# Mutating a minibinder against an SCP domain-containing protein

The target is an SCP domain-containing protein from fabids.

Target sequence: MGFTRLYFPLSLFCFTGLVLTHVYAFPVRNPNQDFVDAHNAARAQVGVGPLSWNHTLAAYALKYANQQVTKNCEMEHSGGPYGENLAEGYGSMTGEEAVKFWLTEKQHYDYHSNSCVGDECLHYTQVVWRKSVHLGCARVKCHNGWMFVICSYYPPGNIEGQRPY

Starting binder: QEERKLPMISEFLDHGIKDPEEKKEQLKHFKERLLEILEKYPGFKSEYKDELLEILENNENLTEEQAEEANRLYRKFFKEYEEYKKENQ

A model of the two together, with the target as the first chain:
């Protein structure tokens, strides 16, 4: 009786293809914790409750990210029903790094007017969106060496007329 | 109820990278990505292109401040690019 191994699409590809149904899947670190911890640290700073990881959102994010692998990480929103933050960088990009990048927009969010001033802020406002309670993210390396990062949020944030907090 | 779409962002994430050759490699590929966009759409014009290229071409390595500025300019560039693509489909 063989052992079933946890499968990742990239890991299976690296180990000679999809036809090896008993191909080794490496033990998974919990890379998702970087995303969760970085979000929840920022949310705590503004008095907003934590996000919890959601496997449905994570599966959605991974499926979309895998579609971008053959498109050399072209940055397009998925068009789905969830809130969504995207990031990319050449080489590697951790969940913490992606969230830190999105959080640089905090300086452009003006609380009193509930608006972005001077530059974009909607990645930040989605990270700290009070009514969003579920998070799921994925990271993939594209064929051109870029890393594509997506986080999906439910309920979606950045709803016109509403405040993040 | 309308849902806003977030702008797409490309970024160097190198706040912990100290090796000058790794920083230089990342900068090279960021420049290549930018030039690839401009080559694909030769009719596209951006008011942010020249300042962005000035930062990228005049430095072998970016300071953290320069990288943040380059990423900020790229977001504005990319927003114009998305609008251009939409109008020229």
């Amino acid at each position: 009786m063989g052992f079933t191994r946890l499968y990742f699409p990239l890991s299976l590809f690296c180990f000679t293809g999809l036809v090896l149904t008993h191909v080794y899947a490496f033990p998974v670190r919990n890379p998702n914790q970087d995303f969760v911890d970085a979000h929840n640290a920022a949310r705590a700073q503004v008095g907003v409750g934590p996000l919890s990881w959601n496997h449905t959102l994570a599966a959605y994010a991974l499926k979309y990210a895998n579609q971008q692998v053959t498109k050399n990480c072209e940055m397009e929103h998925s068009g789905g029903p969830y809130g969504e933050n995207l990031a990319e960088g050449y080489g590697s990009m951790t969940g913490e790094e992606a969230v830190k990048f999105w959080l640089t927009e905090k300086q452009h969010y003006d609380y009193h007017s509930n608006s972005c001033v001077g530059d974009e802020c909607l990645h930040y406002t989605q990270v700290v969106w009070r009514k969003s309670v579920h998070l799921g993210c994925a990271r993939v390396k594209c064929h051109n060496g870029w890393m594509f990062v997506i986080c999906s949020y439910y309920p979606p944030g950045n709803i016109e007329g509403q405040r993040p907090y | 109820q309308e849902e806003r779409k977030l702008p797409m962002i490309s970024e160097f994430l190198d706040h912990g990278i100290k090796d000058p050759e790794e920083k230089k490699e990342q900068l090279k590929h960021f420049k290549e990505r930018l030039l690839e966009i401009l080559e694909k759409y030769p009719g596209f014009k951006s008011e942010y292109k020249d300042e962005l290229l000035e930062i990228l071409e005049n430095n072998e390595n970016l300071t953290e401040e320069q990288a943040e500025e380059a990423n900020r300019l790229y977001r504005k560039f990319f927003k114009e690019y998305e609008e251009y693509k939409k109008e020229n489909q």

All structures and binding outcomes here are computed predictions, not measurements.

## 1. M8I+R33M+F78S

How does the starting binder respond to M8I+R33M+F78S?

Prediction: The modelled interaction gets much weaker. Originally, loop residue Met8 and helix 3's Phe78 touch target Met75, while helix 1's Arg33 bonds to target Asn72, Cys73 and Glu88. Methionine cannot replace those polar bonds, but the mutant cannot be placed reliably, leaving the cause uncertain.

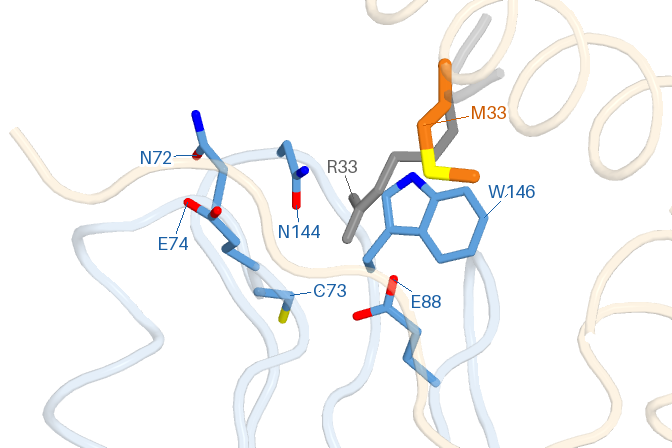
R33M overlaid on the earlier pose near target Asn72, Cys73 and Glu88 (old side chain gray, new orange, target blue). Each close-up shows one of several predicted models, with close polar atoms joined by dashes; the description keeps to bonds found in a majority of the models.

## 2. E11I

What does E11I do in the binder's N-terminal loop?

Prediction: It comes out ahead and becomes the working design. Glu11 touches target Phe101 and bonds to the Glu88 backbone; Ile11 instead lies against target Met75 and Trp146. A hydrophobic side chain probably suits that nonpolar pair.

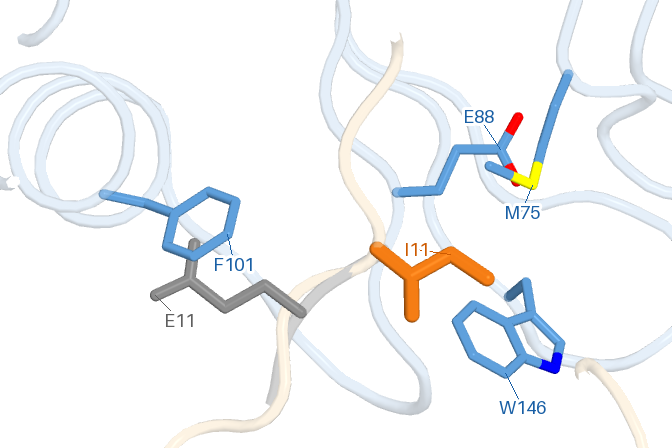
E11I with target Met75, Glu88, Phe101 and Trp146.

## 3. K40R+R72E

How does K40R+R72E fare in helices 1 and 3?

Prediction: The calculation disfavors it. Arg40 preserves the salt bridge to target Glu74. Arg72 only grazes target Asp119, but Glu72 puts a negative charge beside it, suggesting repulsion.

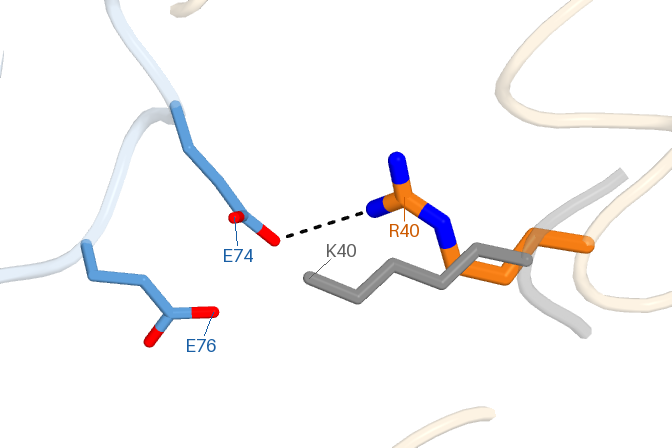
K40R with target Glu74 and Glu76.

## 4. F12Y+E25M+R72M

What follows from F12Y+E25M+R72M?

Prediction: Binding is expected to weaken. In the loop, Tyr12 keeps phenylalanine's contacts with target Glu88 and Phe101 but loses Met93, possibly because of its added hydroxyl. Helix 1's Met25 packs more fully against target Tyr90, and binder position 72 stays peripheral. No mutation can be singled out.

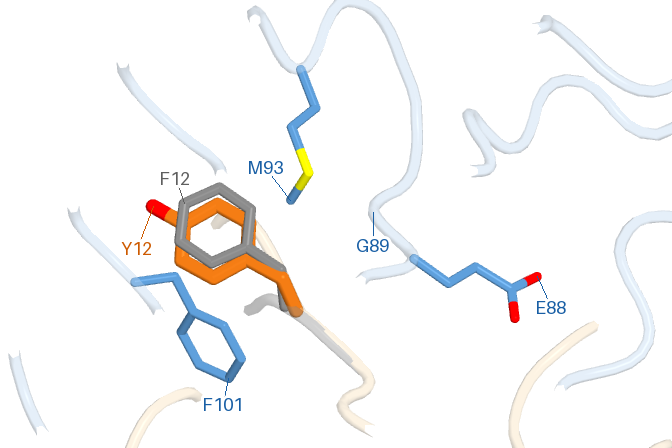
F12Y with target Glu88, Met93 and Phe101.

## 5. K40Q

Does removing a helix 1 charge with K40Q matter?

Prediction: Modelled binding is essentially unchanged, and the working design keeps Lys40. Glutamine gives up the salt bridge to target Glu74, which therefore seems dispensable.

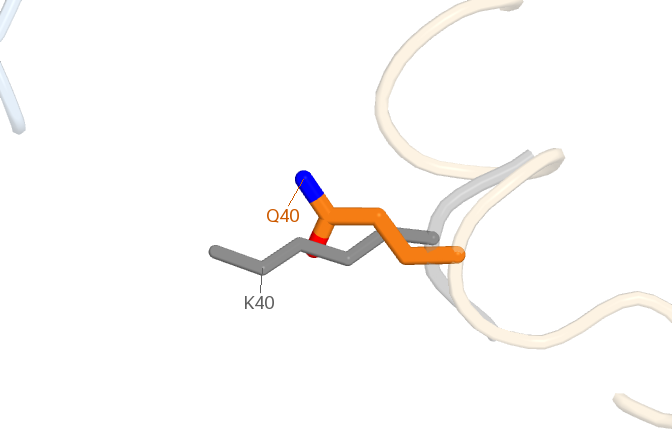
K40Q, with the earlier binder overlaid on the new pose.

## 6. F30H+R33K

What happens when helix 1 takes F30H+R33K?

Prediction: The modelled interaction gets stronger, and both mutations are kept. His30 rests against target Trp146, which Phe30 hardly reaches. Lys33 retains the bonds to the target's Asn72 and Cys73 backbone, trading the Glu88 salt bridge for Met75 contact. Binder Ser10 also gains a backbone bond with target Leu86. Closer packing may explain the pair's advantage.

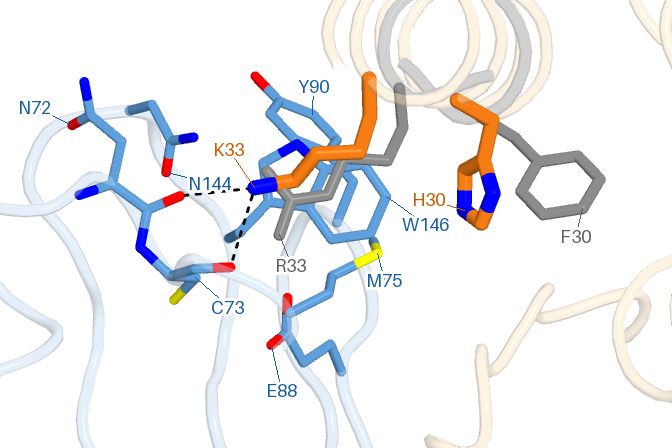
F30H+R33K with target Asn72, Cys73, Met75, Glu88 and Trp146.

## 7. F78H+K85M

Where does F78H+K85M, in helix 3, leave the binder?

Prediction: It falls behind the working design. His78 still touches target Met75, though with a more polar ring, and Met85 cannot keep lysine's salt bridge to target Glu76. Either could be responsible.

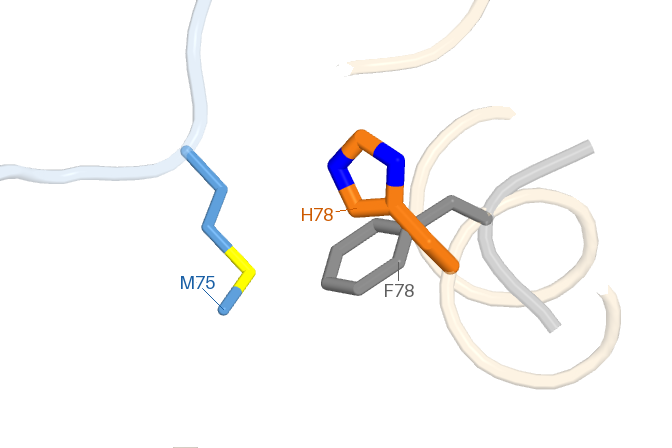
F78H with target Met75.

## 8. Q1S+L6T+N71F

What is the effect of Q1S+L6T+N71F?

Prediction: This mutant is disfavored. In the loop, position 1 has no lasting contact either way, and Thr6 touches target His77 as leucine does. In helix 3, Phe71 loses asparagine's contact with target Phe101, so the larger ring may not fit there.

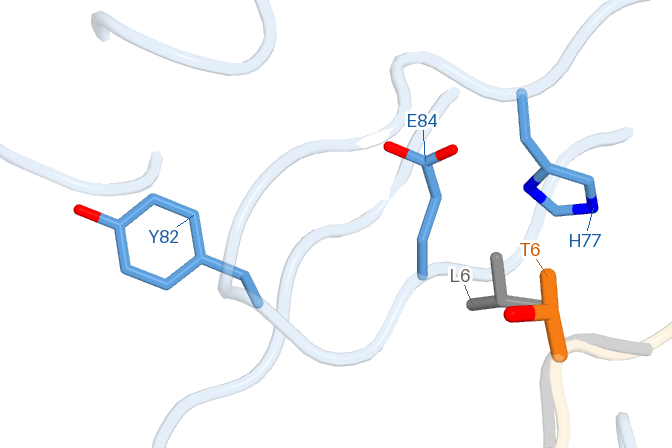
L6T with target His77, Tyr82 and Glu84.

## 9. R75N

How does R75N in helix 3 compare?

Prediction: Computed binding weakens. Arg75 lies against target Asp119 and Glu120, forming a salt bridge with Asp119. Asparagine loses these contacts, probably lacking both the reach and the charge for this acidic loop.

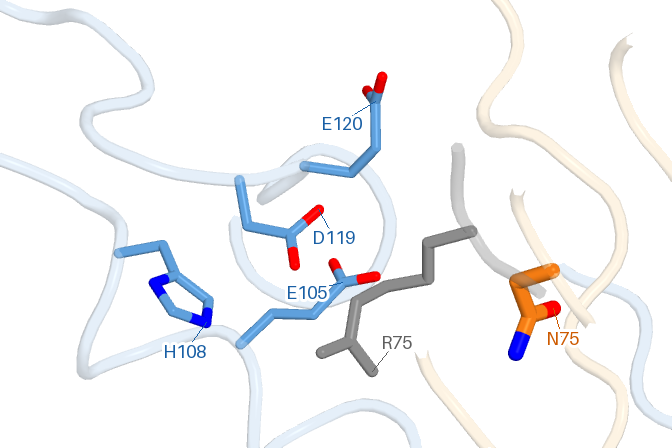
R75N with target Glu105, His108, Asp119 and Glu120.

## 10. F78L+K85E

What if helix 3 carries F78L+K85E?

Prediction: The pair comes out behind. Leu78 maintains contact with target Met75, but reversing the charge at binder position 85 removes the salt bridge to target Glu76. Binder Ser10 and Lys33 also lose hydrogen bonds, so the cost may be spread out.

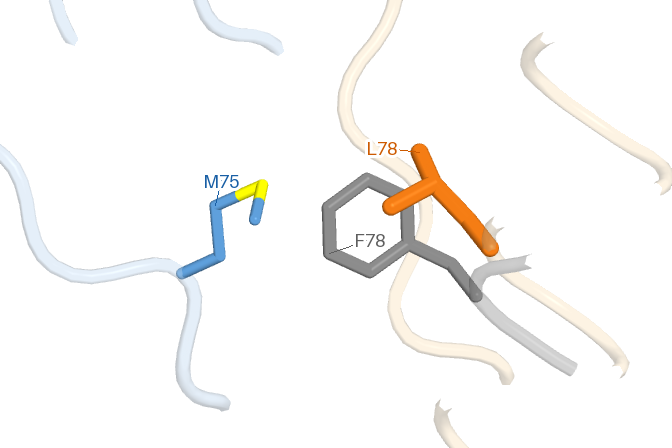
F78L with target Met75.

## 11. H30D

What does H30D do in helix 1?

Prediction: It is expected to weaken binding. His30 packs against target Trp146, whereas Asp30 only brushes Trp146 and Tyr90. A short, charged side chain seems poorly matched to these aromatics. Binder Ser10 also loses backbone bonds with target Leu86 and Glu88.

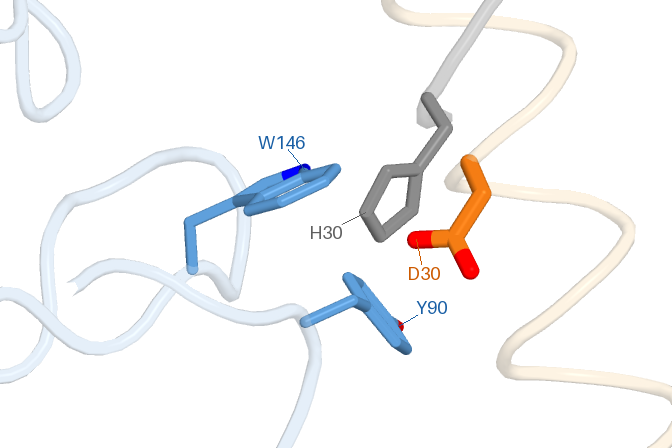
H30D with target Tyr90 and Trp146.

## 12. L6I+I9D+L52I

How does L6I+I9D+L52I fare?

Prediction: The calculation favors it, and all three mutations join the working design. In the loop, Asp9 keeps isoleucine's contacts with target Met75 and Leu86 while adding hydrogen bonds to His77 and His123. Binder Ile6 still touches target His77, and helix 2's position 52 stays off the interface. The carboxylate's new bonds are a plausible cause, though I9D is not tested alone.

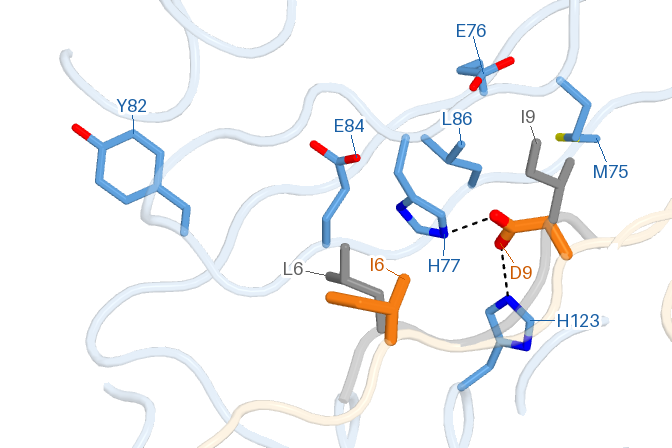
L6I+I9D with target Met75, His77, Leu86 and His123.

## 13. R4N

What comes of R4N in the loop?

Prediction: The modelled interaction gets weaker. Arg4 bonds to the target backbone at Gly80 and Tyr82 and lies against Pro156 and Ile159. Asn4 loses those bonds and merely skims the surface, suggesting that arginine's length and hydrogen-bond donors matter.

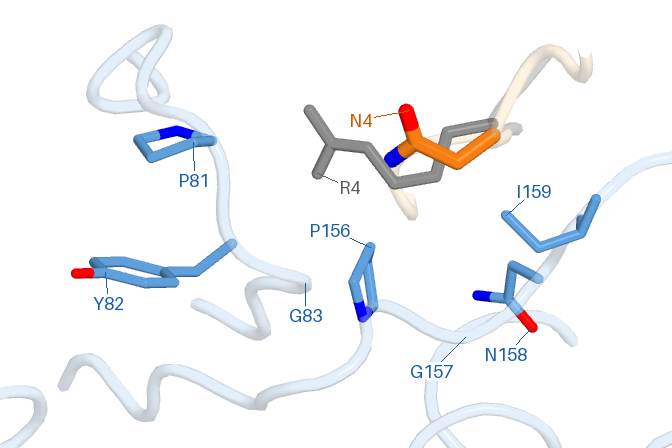
R4N with target Tyr82, Pro156 and Ile159.

## 14. K5R+I11E+R72I

How does the binder respond to K5R+I11E+R72I?

Prediction: It falls far behind. Arg5 preserves lysine's contacts with target Leu122, Asn158 and Glu160, and binder position 72 remains marginal. Glu11 still touches target Trp146 but brings its charge near Glu88, making repulsion the likeliest explanation.

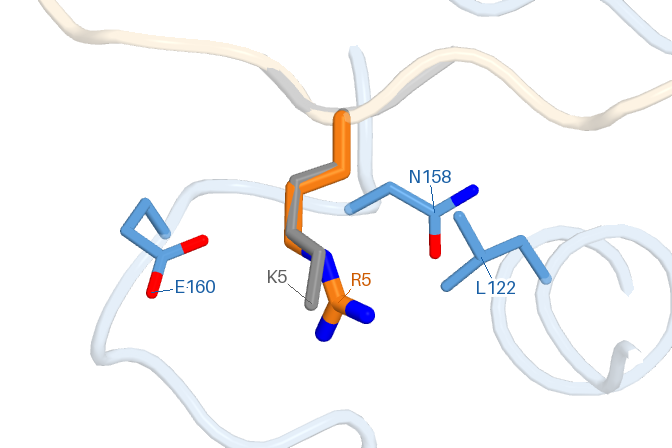
K5R with target Leu122, Asn158 and Glu160.

## 15. P7Y+D9H+Q26D

What happens with P7Y+D9H+Q26D?

Prediction: This mutant is strongly disfavored. Pro7 sits against target Leu122 and His123, whereas Tyr7 lies against target His77 and Glu84. Binder His9 hydrogen-bonds extensively, but helix 1's Asp26 largely loses glutamine's contact with target Tyr90. Binder Glu2 and Glu3 lose bonds too, so the bulkier residues may rearrange the loop.

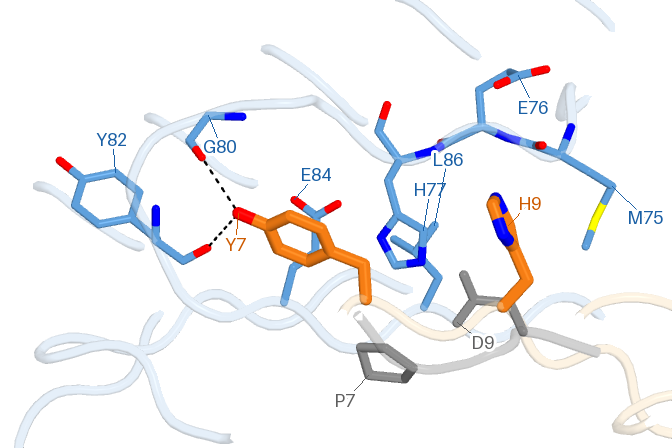
P7Y+D9H with target Met75, His77, Gly80 and Glu84.

## 16. I6S+D9N

Does I6S+D9N in the loop make a difference?

Prediction: The calculation puts it about level, so the working design stands. Ser6 still touches target His77. Asn9 keeps the hydrogen bond to that histidine and swaps the one to target His123 for one to the Met75 backbone. A negative charge at binder position 9 thus appears optional.

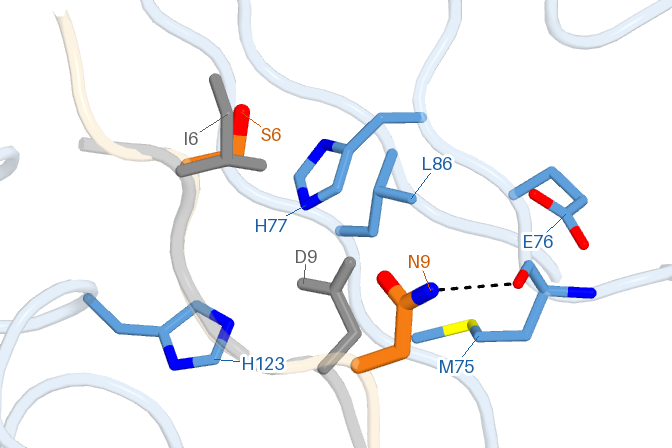
I6S+D9N with target Met75, His77 and His123.

## 17. K5R+K40L+N71H

How does K5R+K40L+N71H compare?

Prediction: Modelled binding weakens sharply. In the working design, Lys5 and Lys40 pair with target Glu160 and Glu74, and Asn71 touches target Phe101. The mutant has no trustworthy placement on the target, so contacts cannot explain the drop.

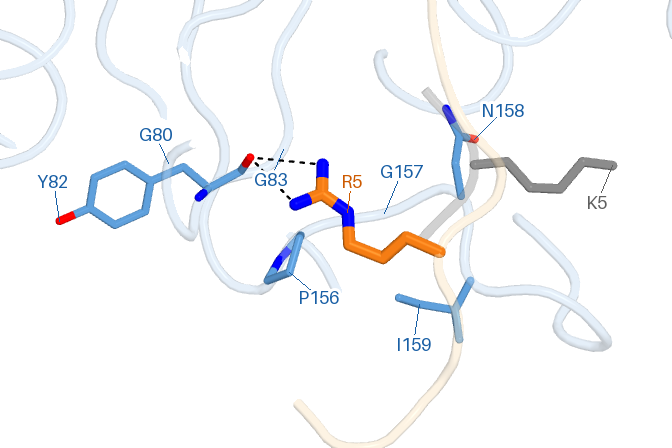
K5R with target Tyr82, Pro156, Asn158 and Ile159.

## 18. R4H+K5E+K79L

What is the effect of R4H+K5E+K79L?

Prediction: It comes out far behind, and the binder shifts position. His4 loses arginine's bonds to the target backbone, Glu5 turns a salt bridge with target Glu160 into a like-charge encounter, and helix 3's Leu79 loses the bridge to target Glu120. Removing three positive charges probably suits this acidic surface poorly.

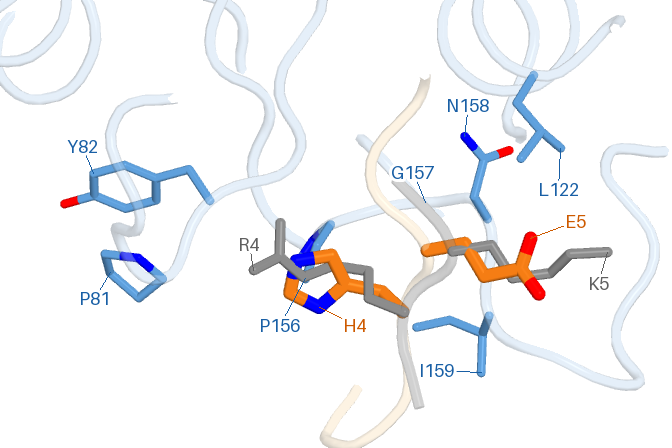
R4H+K5E with target Tyr82, Leu122, Pro156 and Asn158.

## What this target wants from a binder

The best design carries L6I+I9D+E11I+F30H+R33K+L52I and is far ahead of the start in the prediction.

Final binder: QEERKIPMDSIFLDHGIKDPEEKKEQLKHHKEKLLEILEKYPGFKSEYKDEILEILENNENLTEEQAEEANRLYRKFFKEYEEYKKENQ

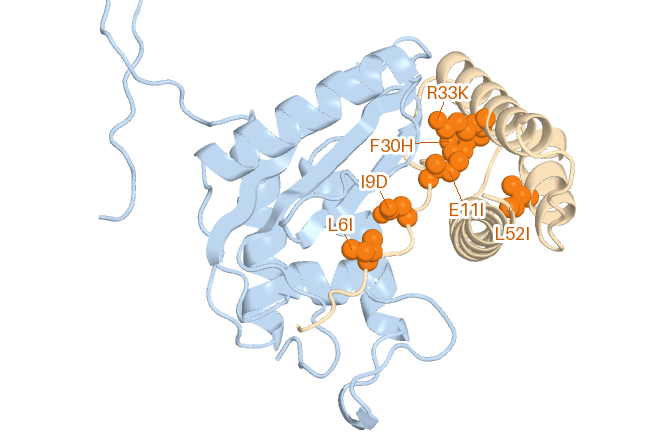
The final complex, with the target pale blue, the binder pale orange and mutated side chains as orange spheres.

The predictions favor a binder whose N-terminal loop carries much of the interface. They prefer a long hydrogen-bond donor, arginine, at position 4 and hydrophobic isoleucine at 11, against target Trp146. Combined mutations suggest a positive residue at 5 for target Glu160, proline at 7, a small polar residue at 9 for target His77, and phenylalanine at 12 for target Met93 and Phe101.

In the helices, the calculation favors His30 with Lys33 against target Trp146, and arginine over asparagine at 75, although Arg75 ends up bonding to target Thr104 instead of Asp119. Binder position 40 tolerates glutamine.

The predictions argue against shortening Arg4 or Arg75 to asparagine and against acidic residues at binder positions 11 and 30. Acids at 5, 72 and 85, and bulky rings at 7 and 9, also look unfavorable, though each appears only alongside other mutations.